Biochemist: What are the two sequences?

Structural biologist: The target is a transglycosylase SLT domain-containing protein from Pseudomonadota: MLRKYGISCIVAVSFANSLLANELPDAAISSNCWVDAGTRYQVDPWLLYAIAEQESSLNPLAVNHNNRDKSRDVGIMQINSFWFPKLEKYGLSEQSLFDPCTNIHVGAWILSQSIQVFGNNWRAVGAYNAGTGKNETRENLRQKYAERVYQRYLRLVSGGMHKPAEP

The starting design is an 88-residue minibinder: KKKLSKKQREKLVDLAQKKLIKKLEKGKPVDPDIIDFLIFANRHPFPDDDDEDDEDDDDEIEKIMEFLEEDDDEWDEEFKKSYKKILE

Backbone model:
Amino acid sequence: MLRKYGISCIVAVSFANSLLANELPDAAISSNCWVDAGTRYQVDPWLLYAIAEQESSLNPLAVNHNNRDKSRDVGIMQINSFWFPKLEKYGLSEQSLFDPCTNIHVGAWILSQSIQVFGNNWRAVGAYNAGTGKNETRENLRQKYAERVYQRYLRLVSGGMHKPAEP
Amino acid sequence: KKKLSKKQREKLVDLAQKKLIKKLEKGKPVDPDIIDFLIFANRHPFPDDDDEDDEDDDDEIEKIMEFLEEDDDEWDEEFKKSYKKILE
Repeated sequence: MLRKYGISCIVAVSFANSLLANELPDAAISSNCWVDAGTRYQVDPWLLYAIAEQESSLNPLAVNHNNRDKSRDVGIMQINSFWFPKLEKYGLSEQSLFDPCTNIHVGAWILSQSIQVFGNNWRAVGAYNAGTGKNETRENLRQKYAERVYQRYLRLVSGGMHKPAEP
Repeated sequence: KKKLSKKQREKLVDLAQKKLIKKLEKGKPVDPDIIDFLIFANRHPFPDDDDEDDEDDDDEIEKIMEFLEEDDDEWDEEFKKSYKKILE
């Protein structure tokens, strides 16, 4: 299983993430893929769900061609096709990215790279869409994306839990 | 430094995408900042030439130009000709 994703596991925080994930709503996916990916990459499973809702409305079959029609975003987390040659070295085809659990794991891995650059905060969430380049145009796009995901995240966790930090 | 138009930036990105794909398929190293910018550039249109923020990506475009100018086997005389034509 771990070789399929080809990414090192960091286990130190997995217990806390599992407790939080028990309250995730059932989505289009009936499995705990959000919990598994969140634990593996040390990200909040509610955040992964909010990103997937923003990216695809939780549609594992979504395909969007980018403005320039030179790449495409695929699946529930909208994985960009520029990753596909690297993913193939780990045994992951484009077709496998229509499997929602596989797609969520790859999306969580991509998000974790942004977290390495910006820290575990809403700026890193914005980078899921606008990347990690350091200029004002990118920062504005990161902020706008982070705000959209934040509003979804609040809706998902409203009614009982500690309010997350705003973007 | 000369100011590149929106069209020129788009064409540079297109050419860089071709080179990136070839290098990744051969397992050759690529600066992660190139992948990051090319994904961004495909998701977000470049600003119009008259916008005040049309220069925000100048450093990243310069990185793209350096990437395109790397002396490697993927770059032949026809590709160099295409690159120079974009800059005219």

Biochemist: Where does it sit?

Structural biologist: Binder helix 1 runs past the target's Arg68, Lys70 and Phe82. Helix 2 reaches from Phe82 and Trp83 to Asp73, Ala130 and Arg138, while helix 3 meets Asn135, Thr137 and Arg138. All structures and binding effects here come from prediction, with no laboratory measurement behind them.

Biochemist: What does D36E, in helix 2, do?

Structural biologist: It causes a large predicted loss. The binder's Asp36 lies against target Gly131, hydrogen-bonds to Thr132 and forms a salt bridge with Arg138. With glutamate, no reliable pose emerges. The charge is unchanged, so the extra methylene probably puts the carboxylate out of register.

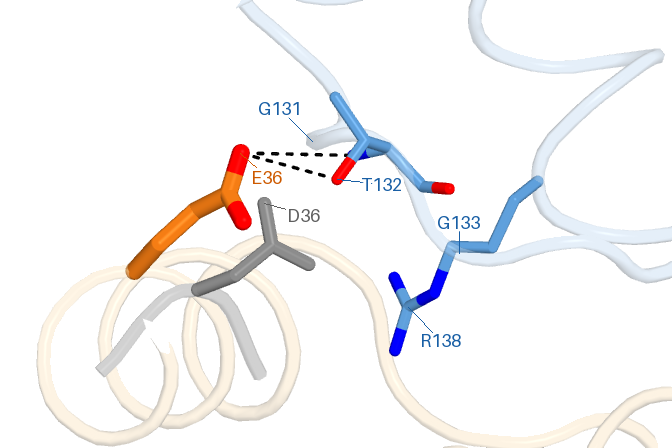
D36E beside target Gly131, Thr132 and Arg138, with the old side chain gray, the new one orange and target residues blue. Dashes in these pictures mark polar contacts in a single prediction; the text counts only contacts that most of the models share.

Biochemist: And D57Y, in helix 3?

Structural biologist: The calculation favors it, and it becomes the template, the design that further substitutions build on. Asp57 has no stable contact, whereas tyrosine rests on target Thr137, and the binder's Glu60 gains packing against Arg138. The ring plausibly extends the buried surface.

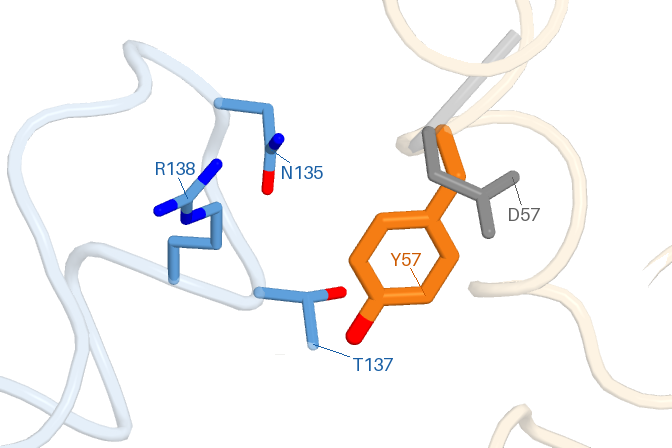
D57Y with target Asn135, Thr137 and Arg138.

Biochemist: How about I21R, in helix 1?

Structural biologist: That variant is a poorer predicted binder. Arginine leaves Ile21's contact with target Phe82 for a salt bridge and backbone hydrogen bond with Asp69. The binder's Asn42 also loses its backbone bond to Asn67. The new polar contacts apparently cannot repay those losses.

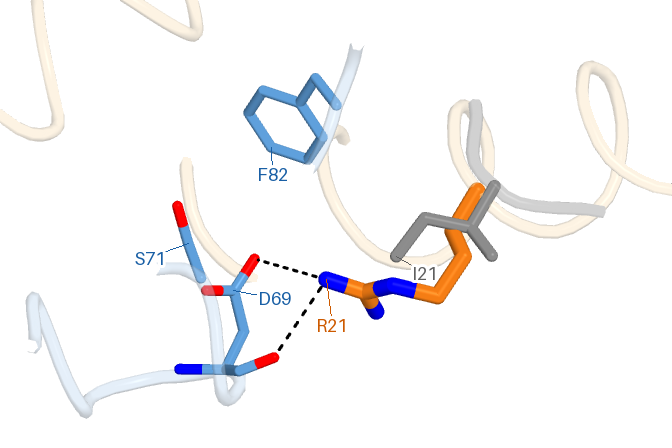
I21R with target Asp69, Ser71 and Phe82.

Biochemist: What about I35M, in helix 2?

Structural biologist: The predicted effect is positive, giving a new template. Ile35 makes no lasting contact, but the longer, flexible methionine reaches target Phe82 and Trp83, and its thioether suits aromatic faces. The binder's Asn42 also gains a hydrogen bond to Ser71.

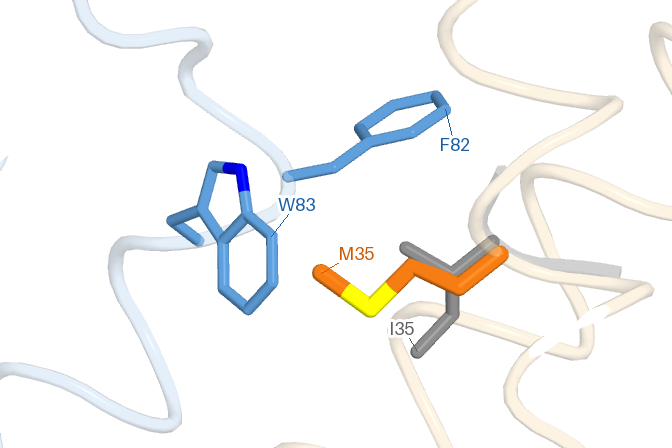
I35M with target Phe82 and Trp83.

Biochemist: And V13A, in helix 1?

Structural biologist: Predicted binding is essentially unchanged, so the template stays. Val13 leans on target Arg68 and alanine only grazes it, suggesting that this contact matters little.

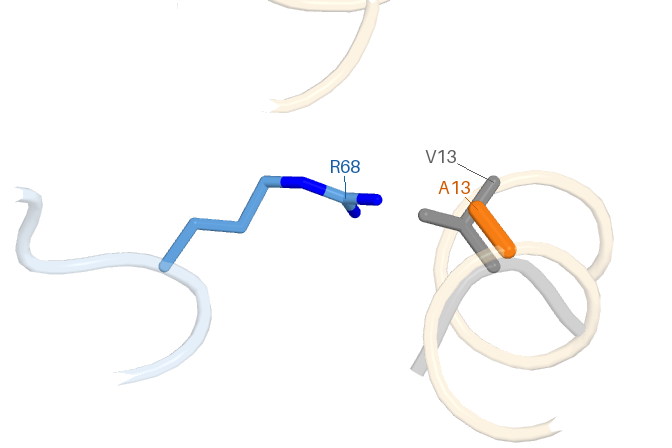
V13A with target Arg68.

Biochemist: What happens with E60Y, in helix 3?

Structural biologist: It is strongly disfavored by the calculation. Glu60 hydrogen-bonds to target Asn135 and pairs with Arg138, while tyrosine merely brushes that region. The binder's Asp56 also loses its bond to the Thr137 backbone. A neutral ring seems a poor replacement for a carboxylate facing arginine.

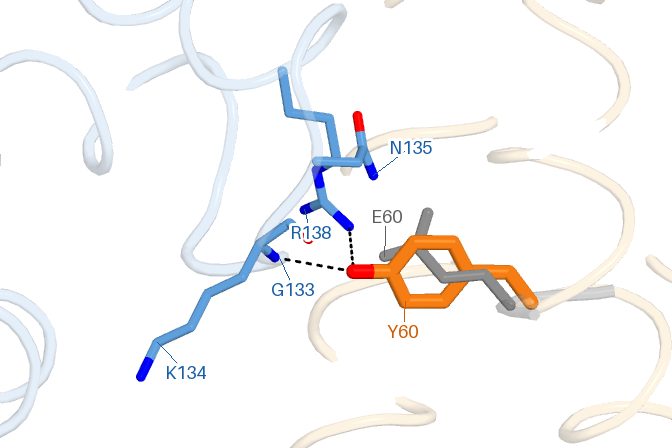
E60Y with target Gly133, Lys134, Asn135 and Arg138.

Biochemist: How does Q17S+M35Q fare?

Structural biologist: It is a better predicted binder and becomes the template. Ser17 keeps the contact Gln17 has with target Phe82, while Gln35 trades methionine's aromatic packing for a hydrogen bond to the Phe82 backbone. Some contacts with Arg68 and Asn66 disappear. The gain has no obvious structural explanation, and neither substitution can be credited alone.

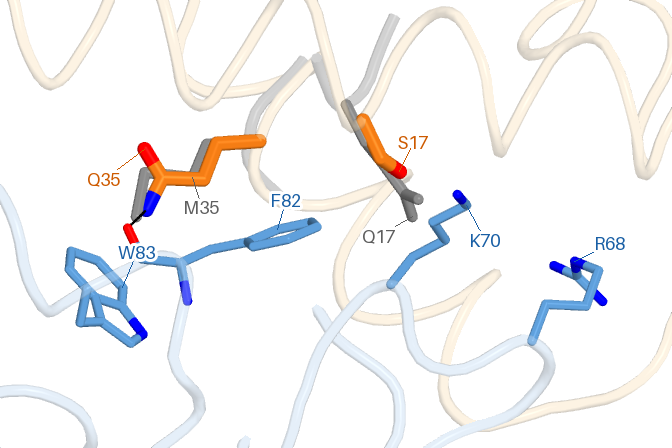
Q17S+M35Q with target Arg68, Lys70, Phe82 and Trp83.

Biochemist: And L38M, in helix 2?

Structural biologist: The predicted effect is neutral, and Leu38 stays. Both side chains lie against target Phe82, so either hydrophobic shape appears to serve.

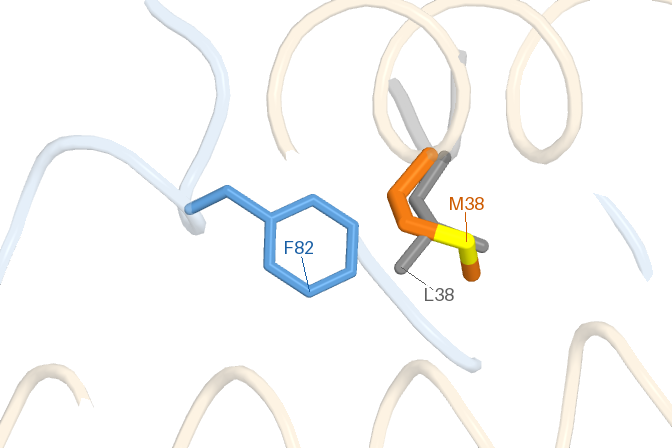
L38M with target Phe82.

Biochemist: What about R43H+E60Y?

Structural biologist: The pair brings a large predicted loss, with no dependable pose. The binder's Arg43 forms a salt bridge with target Asp73 and bonds to the Gln78 and Tyr128 backbones, which the shorter, mostly neutral histidine is unlikely to match. But E60Y is already very costly alone, so histidine's share is unknown.

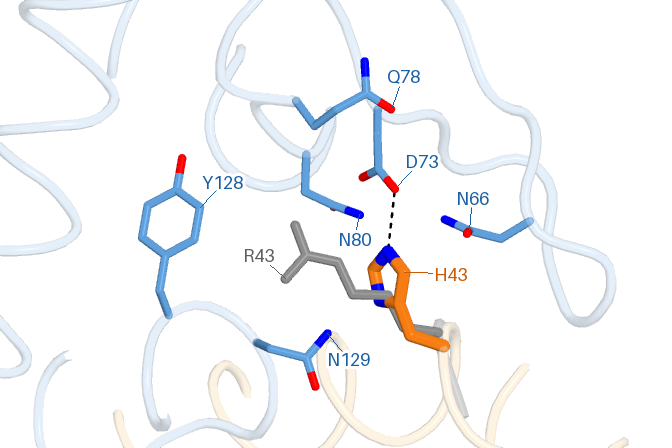
R43H with target Asp73, Gln78 and Tyr128 among the surrounding residues.

Biochemist: And L38D?

Structural biologist: The calculation strongly disfavors it and cannot place the binder with confidence. Where leucine or methionine covers target Phe82, aspartate would press a charge against the ring, probably shedding water with nothing in return.

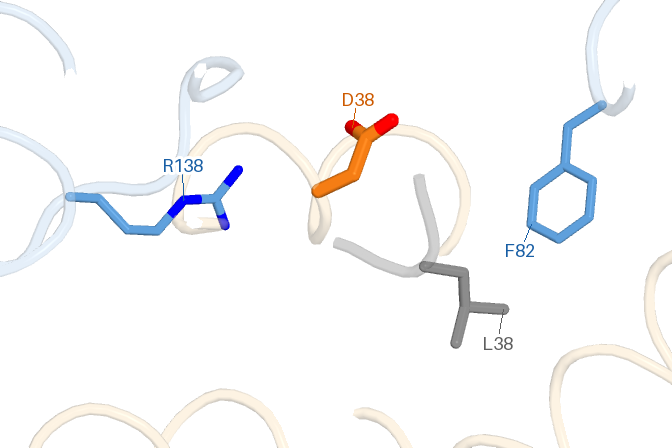
L38D laid onto the template's pose, with target Phe82 and Arg138.

Biochemist: What does S17T+F37Y+N42S+Y57W do?

Structural biologist: Its predicted effect is negative. Thr17 still meets target Phe82, and Tyr37, like Phe37, only skims Arg138. Ser42 keeps the backbone bond to Asn67 and adds hydrogen bonds to Ser71 and Asn80. However, Trp57 hardly reaches Thr137, where Tyr57 covers both Thr137 and Arg138, and the binder's Leu20 and Ile21 lose Phe82. Lost packing may outweigh the added bonds, though no single substitution can be blamed.

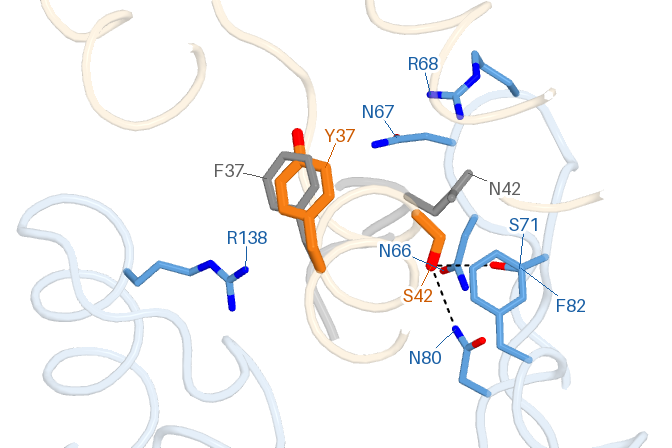
N42S and F37Y with target Asn67, Ser71, Asn80, Phe82 and Arg138.

Biochemist: And K11E+K18E+Q35M+D54A?

Structural biologist: That is a predicted gain, and all four enter the template. Lys18 sits near the like charge of target Lys70, whereas Glu18 forms a salt bridge with it. Met35 gives up the backbone hydrogen bond and regains Phe82 and Trp83. Binder positions 11 and 54 make no consistent contact before or after. Relieved repulsion and restored packing are both plausible contributors.

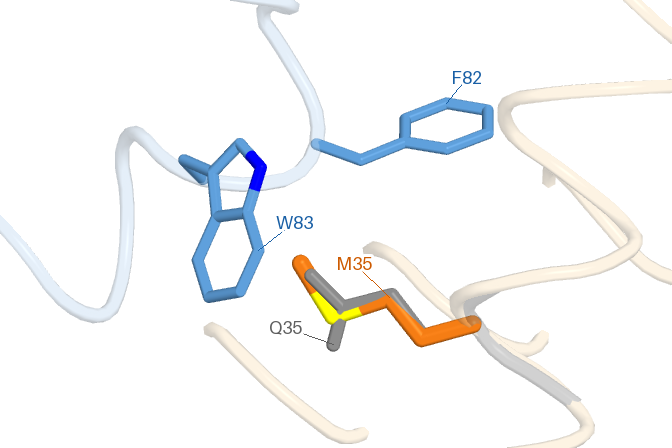
Q35M with target Phe82 and Trp83.

Biochemist: How about F37Y+F40D, in helix 2?

Structural biologist: It is a much poorer predicted binder. Phe40 nestles against target Ala130, Arg138 and Leu141. Asp40 gains a salt bridge with Arg138 but loses Leu141, while Tyr37 adds a hydrogen bond to Arg138 involving the backbone. The binder's Asp36 also loses its bond to Gly133. This patch may need hydrophobic bulk more than another charge, although the two substitutions are not separated.

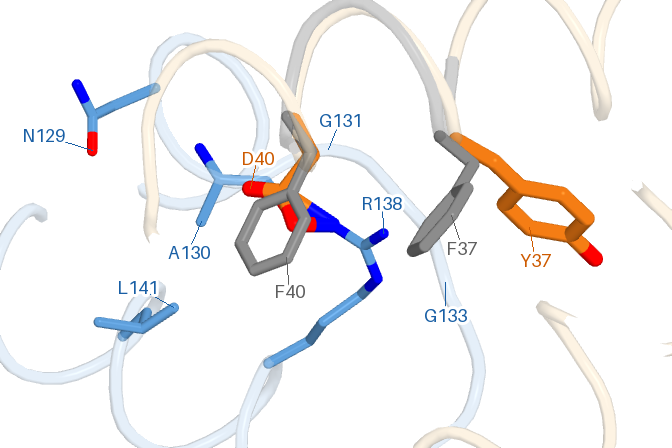
F40D and F37Y with target Ala130, Gly133, Arg138 and Leu141.

Biochemist: What about E18A?

Structural biologist: The calculation shows no real difference, and Glu18 stays. Alanine drops the salt bridge with target Lys70, so that bridge seems dispensable. If position 18 contributes to the earlier gain, removing lysine may be what counts.

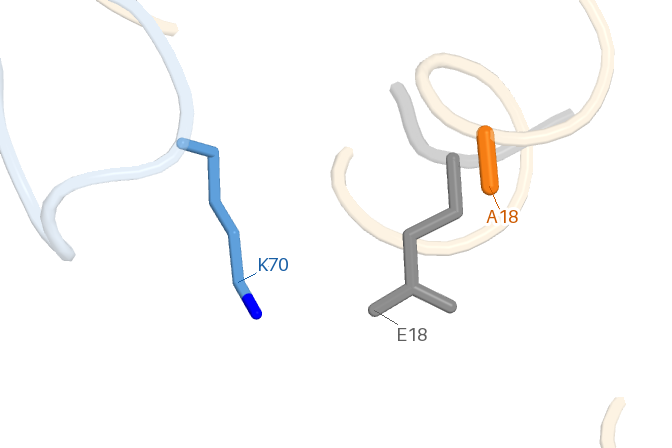
E18A with target Lys70.

Biochemist: And D53N, in helix 3?

Structural biologist: Predicted binding holds level, so it is not adopted. Either residue has only marginal contact with target Thr137, and the charge seems unimportant there.

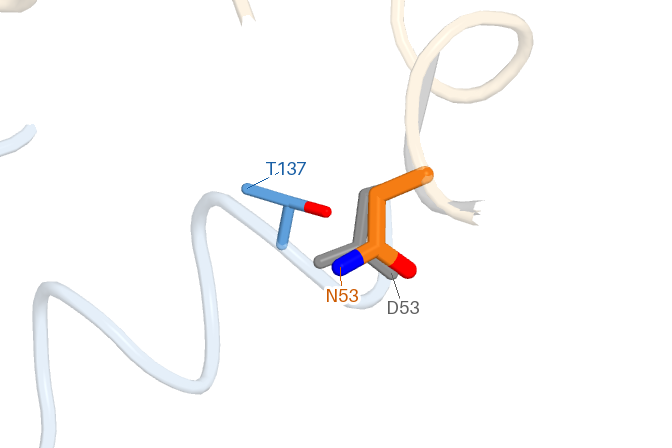
D53N with target Thr137.

Biochemist: How does D14Q+E60H fare?

Structural biologist: The predicted effect is strongly negative, and the pose becomes uncertain. The pair removes the carboxylates that link binder Asp14 to target Arg68 and Glu60 to Arg138. That fits the E60Y result, but leaves the importance of Asp14 unresolved.

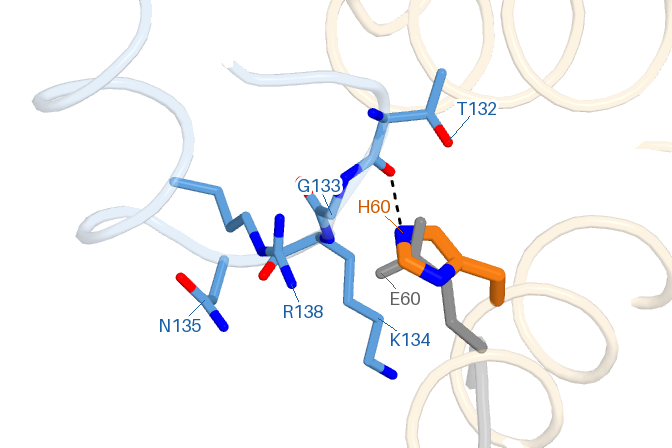
E60H with target Lys134, Asn135 and Arg138.

Biochemist: And L38N+F40L?

Structural biologist: It is heavily disfavored by the calculation. Asn38 still touches target Phe82, but with a polar amide, and Leu40 keeps Ala130 and Arg138 while losing Leu141. The binder also loses contacts with Lys70 and Trp83, gaining hydrogen bonds to Asp69. Poorer hydrophobic fit at either position could be responsible.

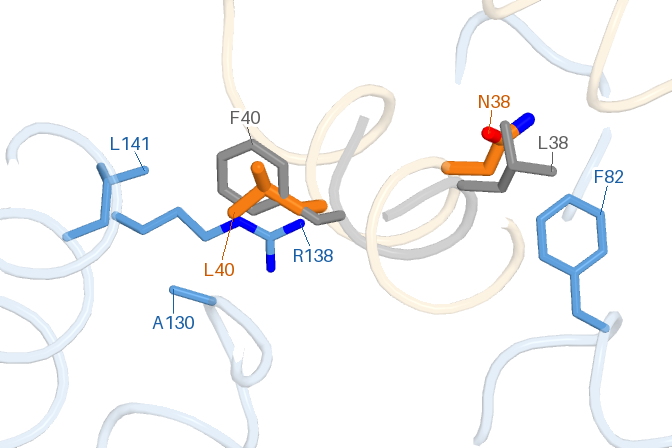
F40L and L38N with target Phe82, Ala130, Arg138 and Leu141.

Biochemist: What does D14P+S17E+G27P+L38E do?

Structural biologist: It gives a large predicted loss and no trustworthy pose. Pro14 removes the salt bridge to target Arg68 and may distort helix 1, while Pro27 stiffens a loop near Lys89. Glu17 and Glu38 put charges at positions that face Phe82, recalling L38D, but the causes cannot be disentangled.

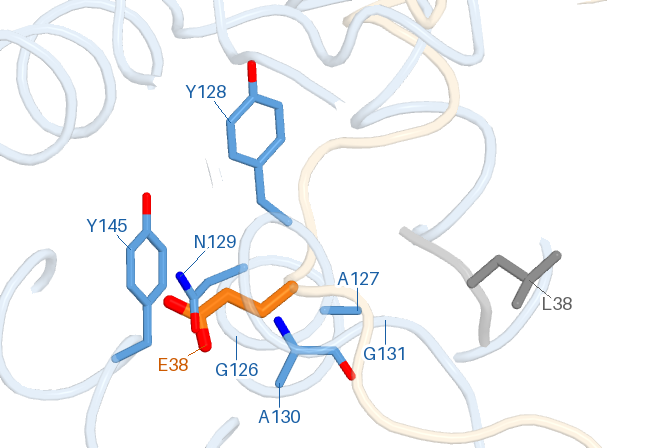
L38E laid onto the template's pose, with target Tyr128, Asn129 and Ala130 among the residues drawn.

Biochemist: Which design comes out best overall?

Structural biologist: The template carrying K11E+Q17S+K18E+I35M+D54A+D57Y. It is a far better predicted binder than the start, with a confidently modelled interface. Its sequence is: KKKLSKKQREELVDLASEKLIKKLEKGKPVDPDIMDFLIFANRHPFPDDDDEDAEDYDDEIEKIMEFLEEDDDEWDEEFKKSYKKILE

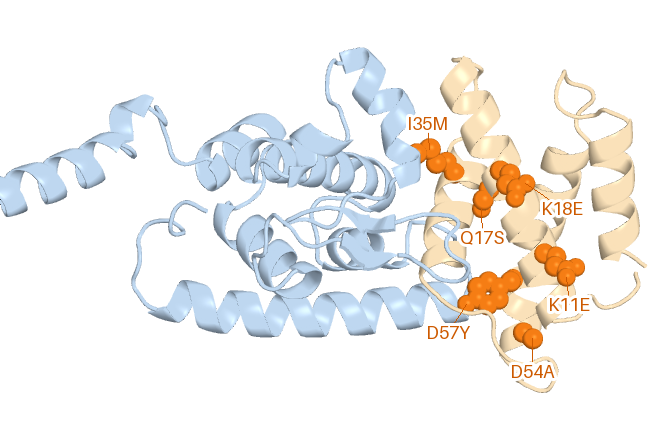
The final complex, with the target pale blue, the binder pale orange and side chains that differ from the start as orange spheres.

Biochemist: So what does this target want from a binder?

Structural biologist: The predictions favor hydrophobic cover for target Phe82 and Trp83, supplied by binder Leu20, Ile21, Met35, Ile39 and leucine or methionine at 38. Glutamine also serves at 35, alongside Ser17. Around target Arg138, they favor the short Asp36, Glu60 and a tyrosine at 57 lying on Thr137.

The best design also keeps Phe40 reaching Leu141, Arg43 paired with Asp73 and Asp14 paired with Arg68, though these are only changed in combinations. Binder positions 13, 18 and 53 tolerate the alanine or asparagine tried there.

The predictions argue against putting charge at 21 or 38, lengthening Asp36, replacing Glu60 with a ring and, less certainly, shrinking Phe40. New salt bridges do not appear to compensate for lost hydrophobic packing on this surface.